User: How does a binder grip a surface where oily aromatic rings lie among positive charges? The target is signal peptidase I from a Chloroflexota bacterium.

Target sequence: MLRRLRALLPFDRFIVEGESMTPSVSPGERVFVNRAAYWFGPPKAGDLVVLRDPRKPERLLIKRIDEAHGNSFEVAGDNVDASTDSRTFGPVPADLILGKVWFRY

Starting minibinder: GVTIEVTLDDDNIVTIKFDDDDEEEEETFKLDDGDIVDGQFKSDKGDFFVNVQRGNGKVLVPVVFFKPDDDEPEFKFALFDAKPIKFTFTFDID

A model of the two together, with the target as the first chain:
């Protein structure tokens, strides 16, 4: 789960509020997100992305792309025990993927 | 001052050169269509994050800069047609 900060278009910034991506990203860390990353091509396996929760679209998640199936993507948290992800809600369509995490800070 | 020079040559090689008053660093990457590459440079003048992404005949080069002890970054970017490029970002830093 993520809390949005003031944006720098075409980039977004968030504070991470959950454990699902530990140790890659910890709660309280900030992430800089490139919304333009997918203007030029599709998400790829291994990408760390921000996406809308398909069950609660007002809620934003941070997950890793496990597998791409055309325009649908299997996503997972790096902390398997603390992640609600595609193992629960299935693959997500590309239009729910908002951007690629560039760096944490 | 700080400069970050980005070049893309005819062989699709990106070079990112960082130069502050004290040090010069350079990183080189292959940048084919669909690729994204990153450079990160840390100095006593701040932390710099550089990204180069290529696709659909374009190259996007954002740079994010954090002053020491400041969590509010500065941001610059350039957008080019995917041709040979030579471009320099300049940061006027004390």
């Amino acid at each position: 789960m993520l809390r949005r900060l003031r944006a720098l278009l075409p980039f977004d910034r968030f504070i991470v509020e959950g454990e699902s991506m530990t140790p890659s990203v910890s709660p309280g860390e900030r992430v800089f997100v490139n919304r333009a990353a997918y203007w030029f091509g599709p998400p790829k396996a291994g990408d760390l992305v921000v996406l809308r929760d398909p069950r609660k679209p007002e809620r934003l998640l941070i997950k890793r792309i496990d597998e791409a199936h055309g325009n649908s993507f299997e996503v997972a948290g790096d902390n398997v025990d603390a992640s609600t992800d595609s193992r629960t809600f299935g693959p997500v369509p590309a239009d729910l993927i908002l951007g690629k995490v560039w760096f944490r800070y | 001052g700080v400069t970050i020079e980005v070049t893309l040559d005819d062989d699709n090689i990106v070079t990112i050169k960082f130069d502050d008053d004290d040090e010069e660093e350079e990183e080189t990457f292959k940048l084919d269509d669909g690729d994204i590459v990153d450079g990160q440079f840390k100095s006593d003048k701040g932390d710099f994050f550089v990204n180069v992404q290529r696709g659909n005949g374009k190259v996007l080069v954002p740079v994010v800069f954090f002053k020491p002890d400041d969590d509010e970054p500065e941001f610059k970017f350039a957008l080019f047609d995917a041709k040979p490029i030579k471009f320099t970002f300049t940061f006027d830093i004390d």

Model: It has to cover the rings while accommodating their polar neighbors. Here, binder strands lie across the target's F11, F32, W102 and F103. All structures and outcomes in this conversation are computed predictions, not measurements.

User: Consider G39->H in the binder. Does it raise, lower, or preserve binding?

Model: It lowers predicted binding. G39, on strand 4, has no steady target contact, and the histidine design cannot be placed reliably, so contacts don't explain the drop.

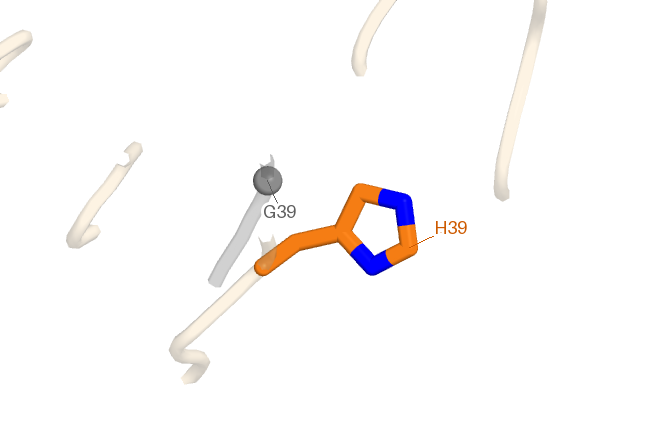
G39->H, with the old residue gray and the new orange; target residues, blue elsewhere, are too distant to draw. Dashes in these pictures mark polar contacts in a single prediction; the text goes by what most predictions agree on, which may be fewer bonds.

User: In which direction does P73->L push binding?

Model: Upward, in the prediction, making this the best design so far. On strand 7, proline rests against the target's R13; leucine also reaches F32 and Y105. That added hydrophobic coverage probably outweighs losing binder E72's salt bridge to R13 and binder F66's contact with target F103.

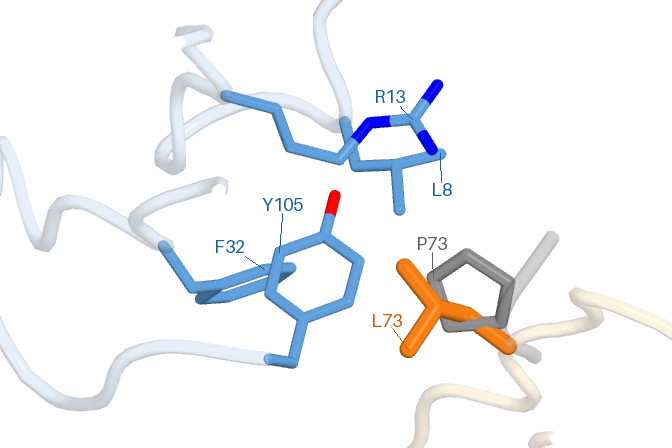
P73->L beside target L8, R13, F32 and Y105.

User: Building on that, is binding lost with Q53->L + F66->L?

Model: Yes, predicted binding declines. Q53, on strand 5, hydrogen-bonds to the target's N34 and A36 backbone and touches F40. Leucine cannot form those bonds and meets target A37 instead. Position 66 touches target Y105 either way, so position 53 is the likelier cause, though neither mutation is isolated.

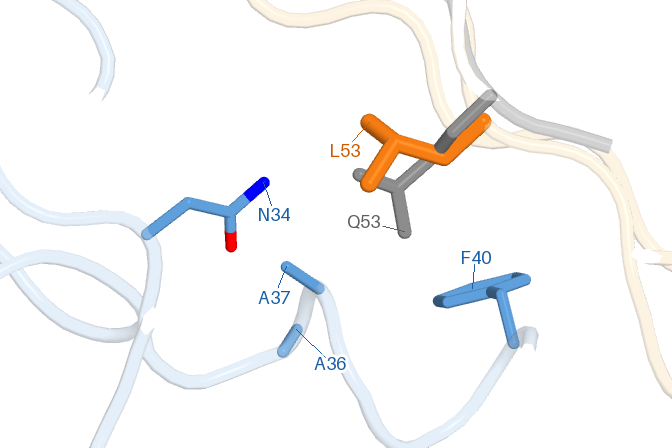
Q53->L with target N34, A36, A37 and F40.

User: Consider F49->V + F75->I. Does binding rise, fall, or hold?

Model: It is predicted to fall. Position 49 still meets target W102 and F103, while 75 keeps target F11 and adds F32. The smaller side chains may cover these rings less well, and binder Q53 loses its bond to target N34.

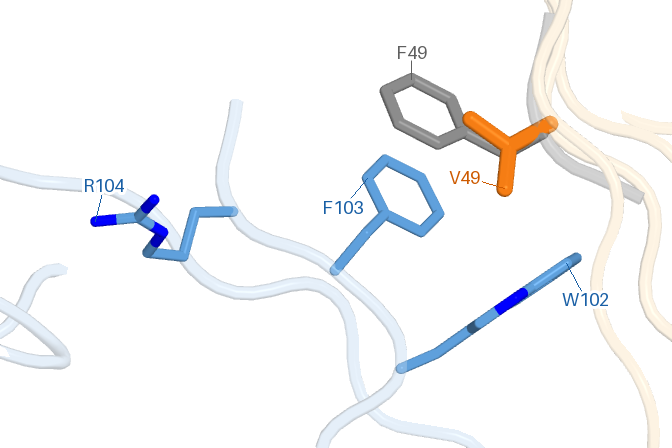
F49->V near target W102, F103 and R104.

User: Which way does Q53->E push binding?

Model: Sharply downward in the model, with no dependable bound arrangement. Glutamate resembles glutamine in shape but is charged and cannot donate hydrogen bonds, which plausibly suits the target's N34 and A36 backbone poorly.

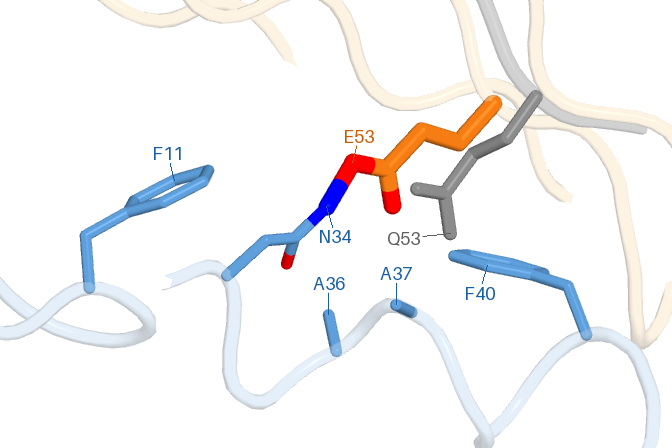
Q53->E among target F11, N34, A36, A37 and F40.

User: Is binding lost with R54->S + D71->Q?

Model: No, predicted binding is roughly preserved, though the pair isn't kept. Position 54 only grazes target F40 either way. Q71 gives up aspartate's salt bridge to target R30, suggesting that bridge is dispensable, although a new one between binder D35 and target K44 may compensate.

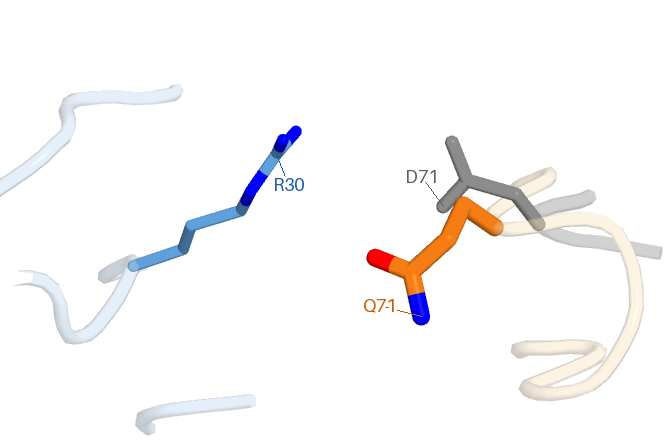
D71->Q beside target R30.

User: Consider P62->L. Does it raise, lower, or preserve binding?

Model: It about preserves modelled binding, and proline stays. On strand 6, proline touches target F11 and W102, leucine only W102. Binder L60 gains target F40, perhaps offsetting the loss of binder Q53's bond to N34 and L73's contact with Y105.

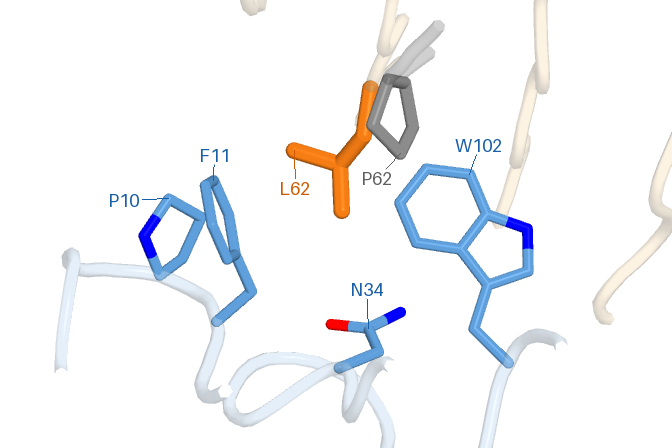
P62->L with target P10, F11, N34 and W102.

User: In which direction does D38->E + P62->S move binding?

Model: Upward, as computed, and both join L73 in the best design so far. On strand 4, D38 hydrogen-bonds to target W102; the longer glutamate lies against that ring and reaches target K100 for a salt bridge. Serine keeps proline's partners. Binder D35, K58 and F77 also gain target K44, F40 and P10, respectively. Neither mutation can be credited alone.

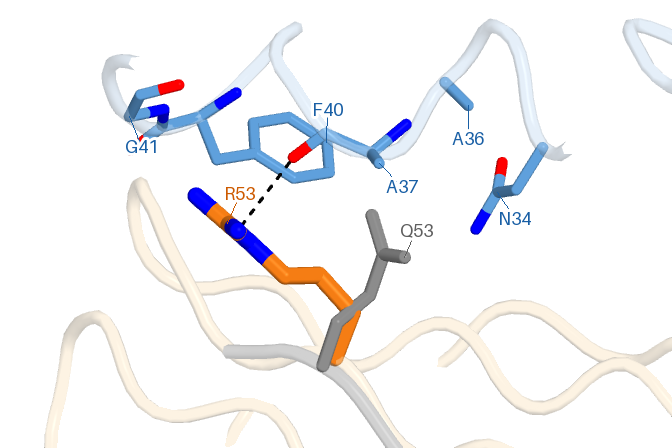
P62->S beside target F11 and W102.

User: Is binding lost with N51->D?

Model: Two designs belong before that one, and before the D38->E + P62->S pair too: Q53->R, then I13->E + Q53->E, each compared with the design carrying only P73->L. Both lose much of their predicted binding, and neither can be placed reliably. Arginine may be too long or too charged to replace glutamine beside target N34 and A36. I13, on strand 2, has no steady target contact, and Q53->E is already very damaging alone, so the effect of I13->E is unknown.

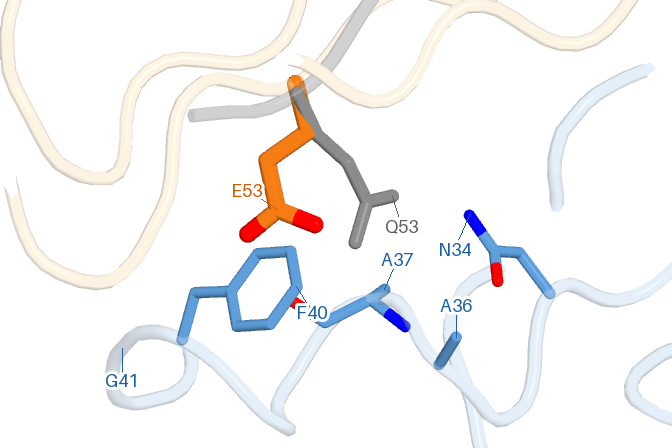
Q53->E laid onto the earlier design's pose, with target N34, A36, A37, F40 and G41.



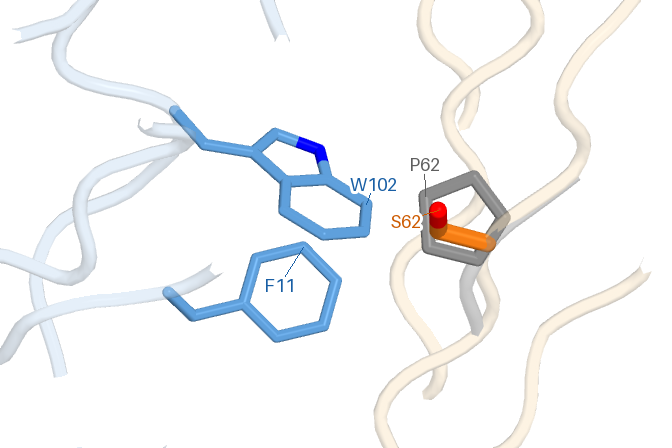
P62->S with target F11 and W102.

User: With E38, S62 and L73 in place, which way does N51->D push binding?

Model: Downward, by prediction. Both side chains sit against target W102 from strand 5, but with aspartate, binder Q53 loses its bond to target N34. A charge beside the ring may unsettle this polar cluster.

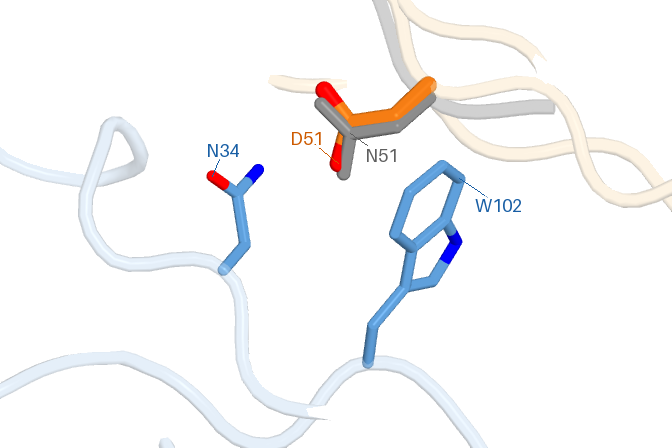
N51->D near target N34 and W102.

User: Is binding lost with F49->W + F75->L?

Model: No, it is expected to hold about level, and the pair isn't adopted. Tryptophan keeps target W102 and F103. Position 75 retains target F11 but releases L8, which binder L73 picks up. The mutations could be neutral or could cancel.

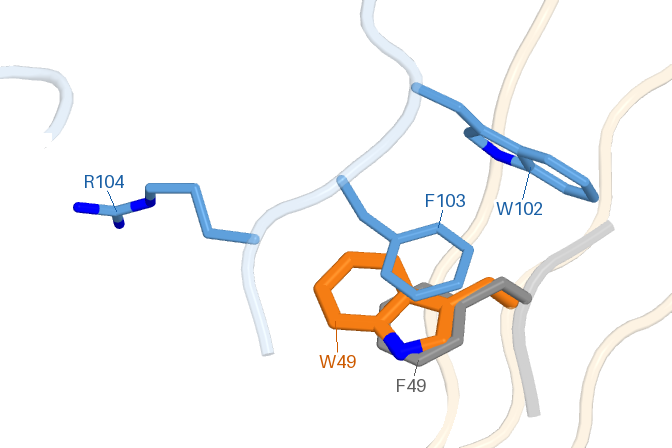
F49->W with target W102, F103 and R104.

User: Consider N51->H. Does binding rise, fall, or hold?

Model: Predicted binding falls. Histidine keeps target W102, adds A37 and hydrogen-bonds to N34, while binder Q53 loses its own N34 bond. Binder L73 and F75 also let go of target Y105 and L8. The larger ring seems to gain contacts at other residues' expense.

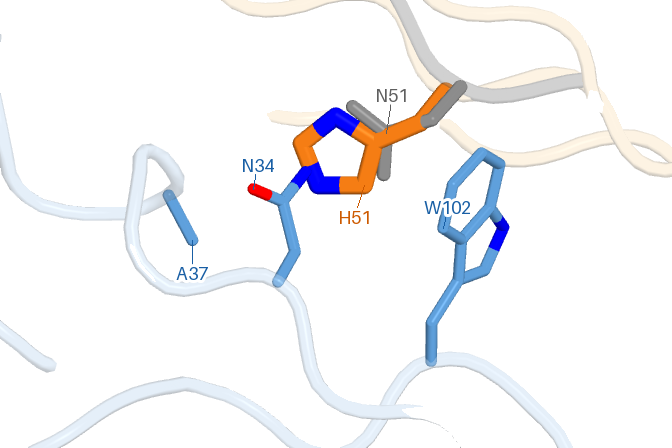
N51->H beside target N34, A37 and W102.

User: In which direction does E38->K push binding?

Model: Steeply downward in the model. Lysine still lies against target W102 and even bonds to its backbone, but the salt bridge to target K100 becomes a meeting of positive charges. Repulsion is the likely cause. Binder D35 and I36 also lose target K44 and A37.

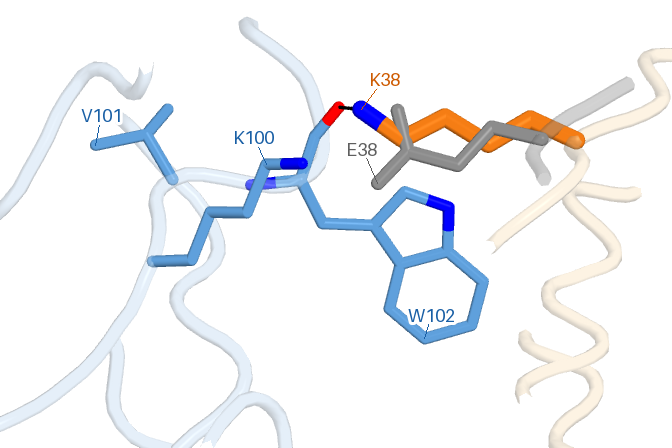
E38->K with target K100, V101 and W102.

User: Is binding lost with G55->A?

Model: Yes, computed binding declines. Glycine, on strand 5, only brushes target F40. Alanine presses against it and binder N56 bonds to its backbone, but binder Q53 loses contact with it. The methyl group may displace a more useful interaction.

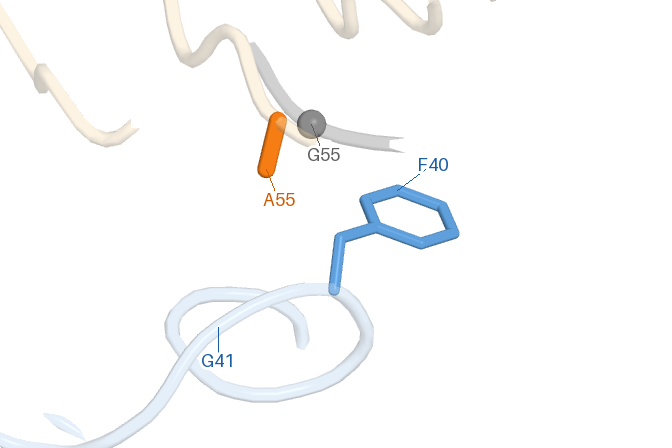
G55->A near target F40 and G41.

User: Consider F75->L alone. Does it raise, lower, or preserve binding?

Model: It raises predicted binding and is kept. On strand 7, leucine holds target F11 while target L8 passes to binder L73; binder K58 leaves target F40. The two leucines may fit this hydrophobic edge better. This also suggests that F49->W cancels the benefit when they are paired.

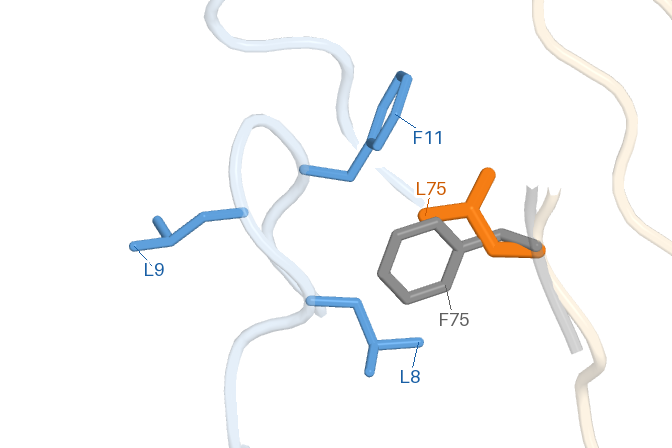
F75->L beside target L8, L9 and F11.

User: Which design is best overall?

Model: The one carrying D38->E + P62->S + P73->L + F75->L. It is predicted to bind far better than the start, with a confidently modelled interface.

Its sequence: GVTIEVTLDDDNIVTIKFDDDDEEEEETFKLDDGDIVEGQFKSDKGDFFVNVQRGNGKVLVSVVFFKPDDDELELKFALFDAKPIKFTFTFDID

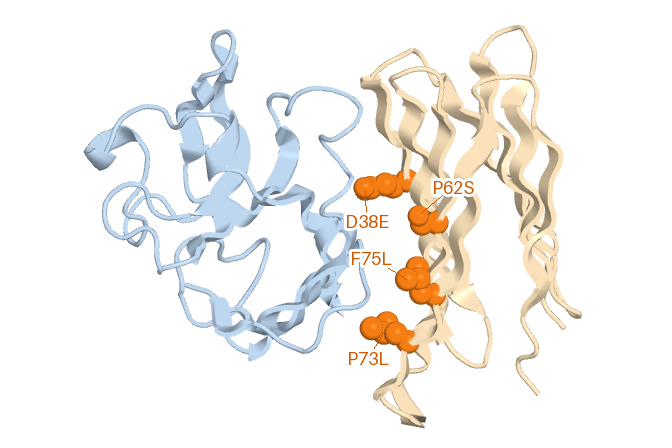
The final complex, with the target pale blue, the binder pale orange and mutated side chains as orange spheres.

User: What does this target want from a binder?

Model: The predictions favor a hydrophobic center, with binder F49 and V64 over target W102 and F103, extended by leucines at 73 and 75 toward target L8, F11, F32 and Y105. Around it, they favor neutral amides at binder 51 and 53, and acids at 35 and 38 facing target K44 and K100. Position 62 tolerates several side chains, with serine accompanying E38 in the best design.

They disfavor either charge at binder 53 and lysine at 38 most strongly, followed by aspartate or histidine at 51, histidine at 39 and alanine at 55.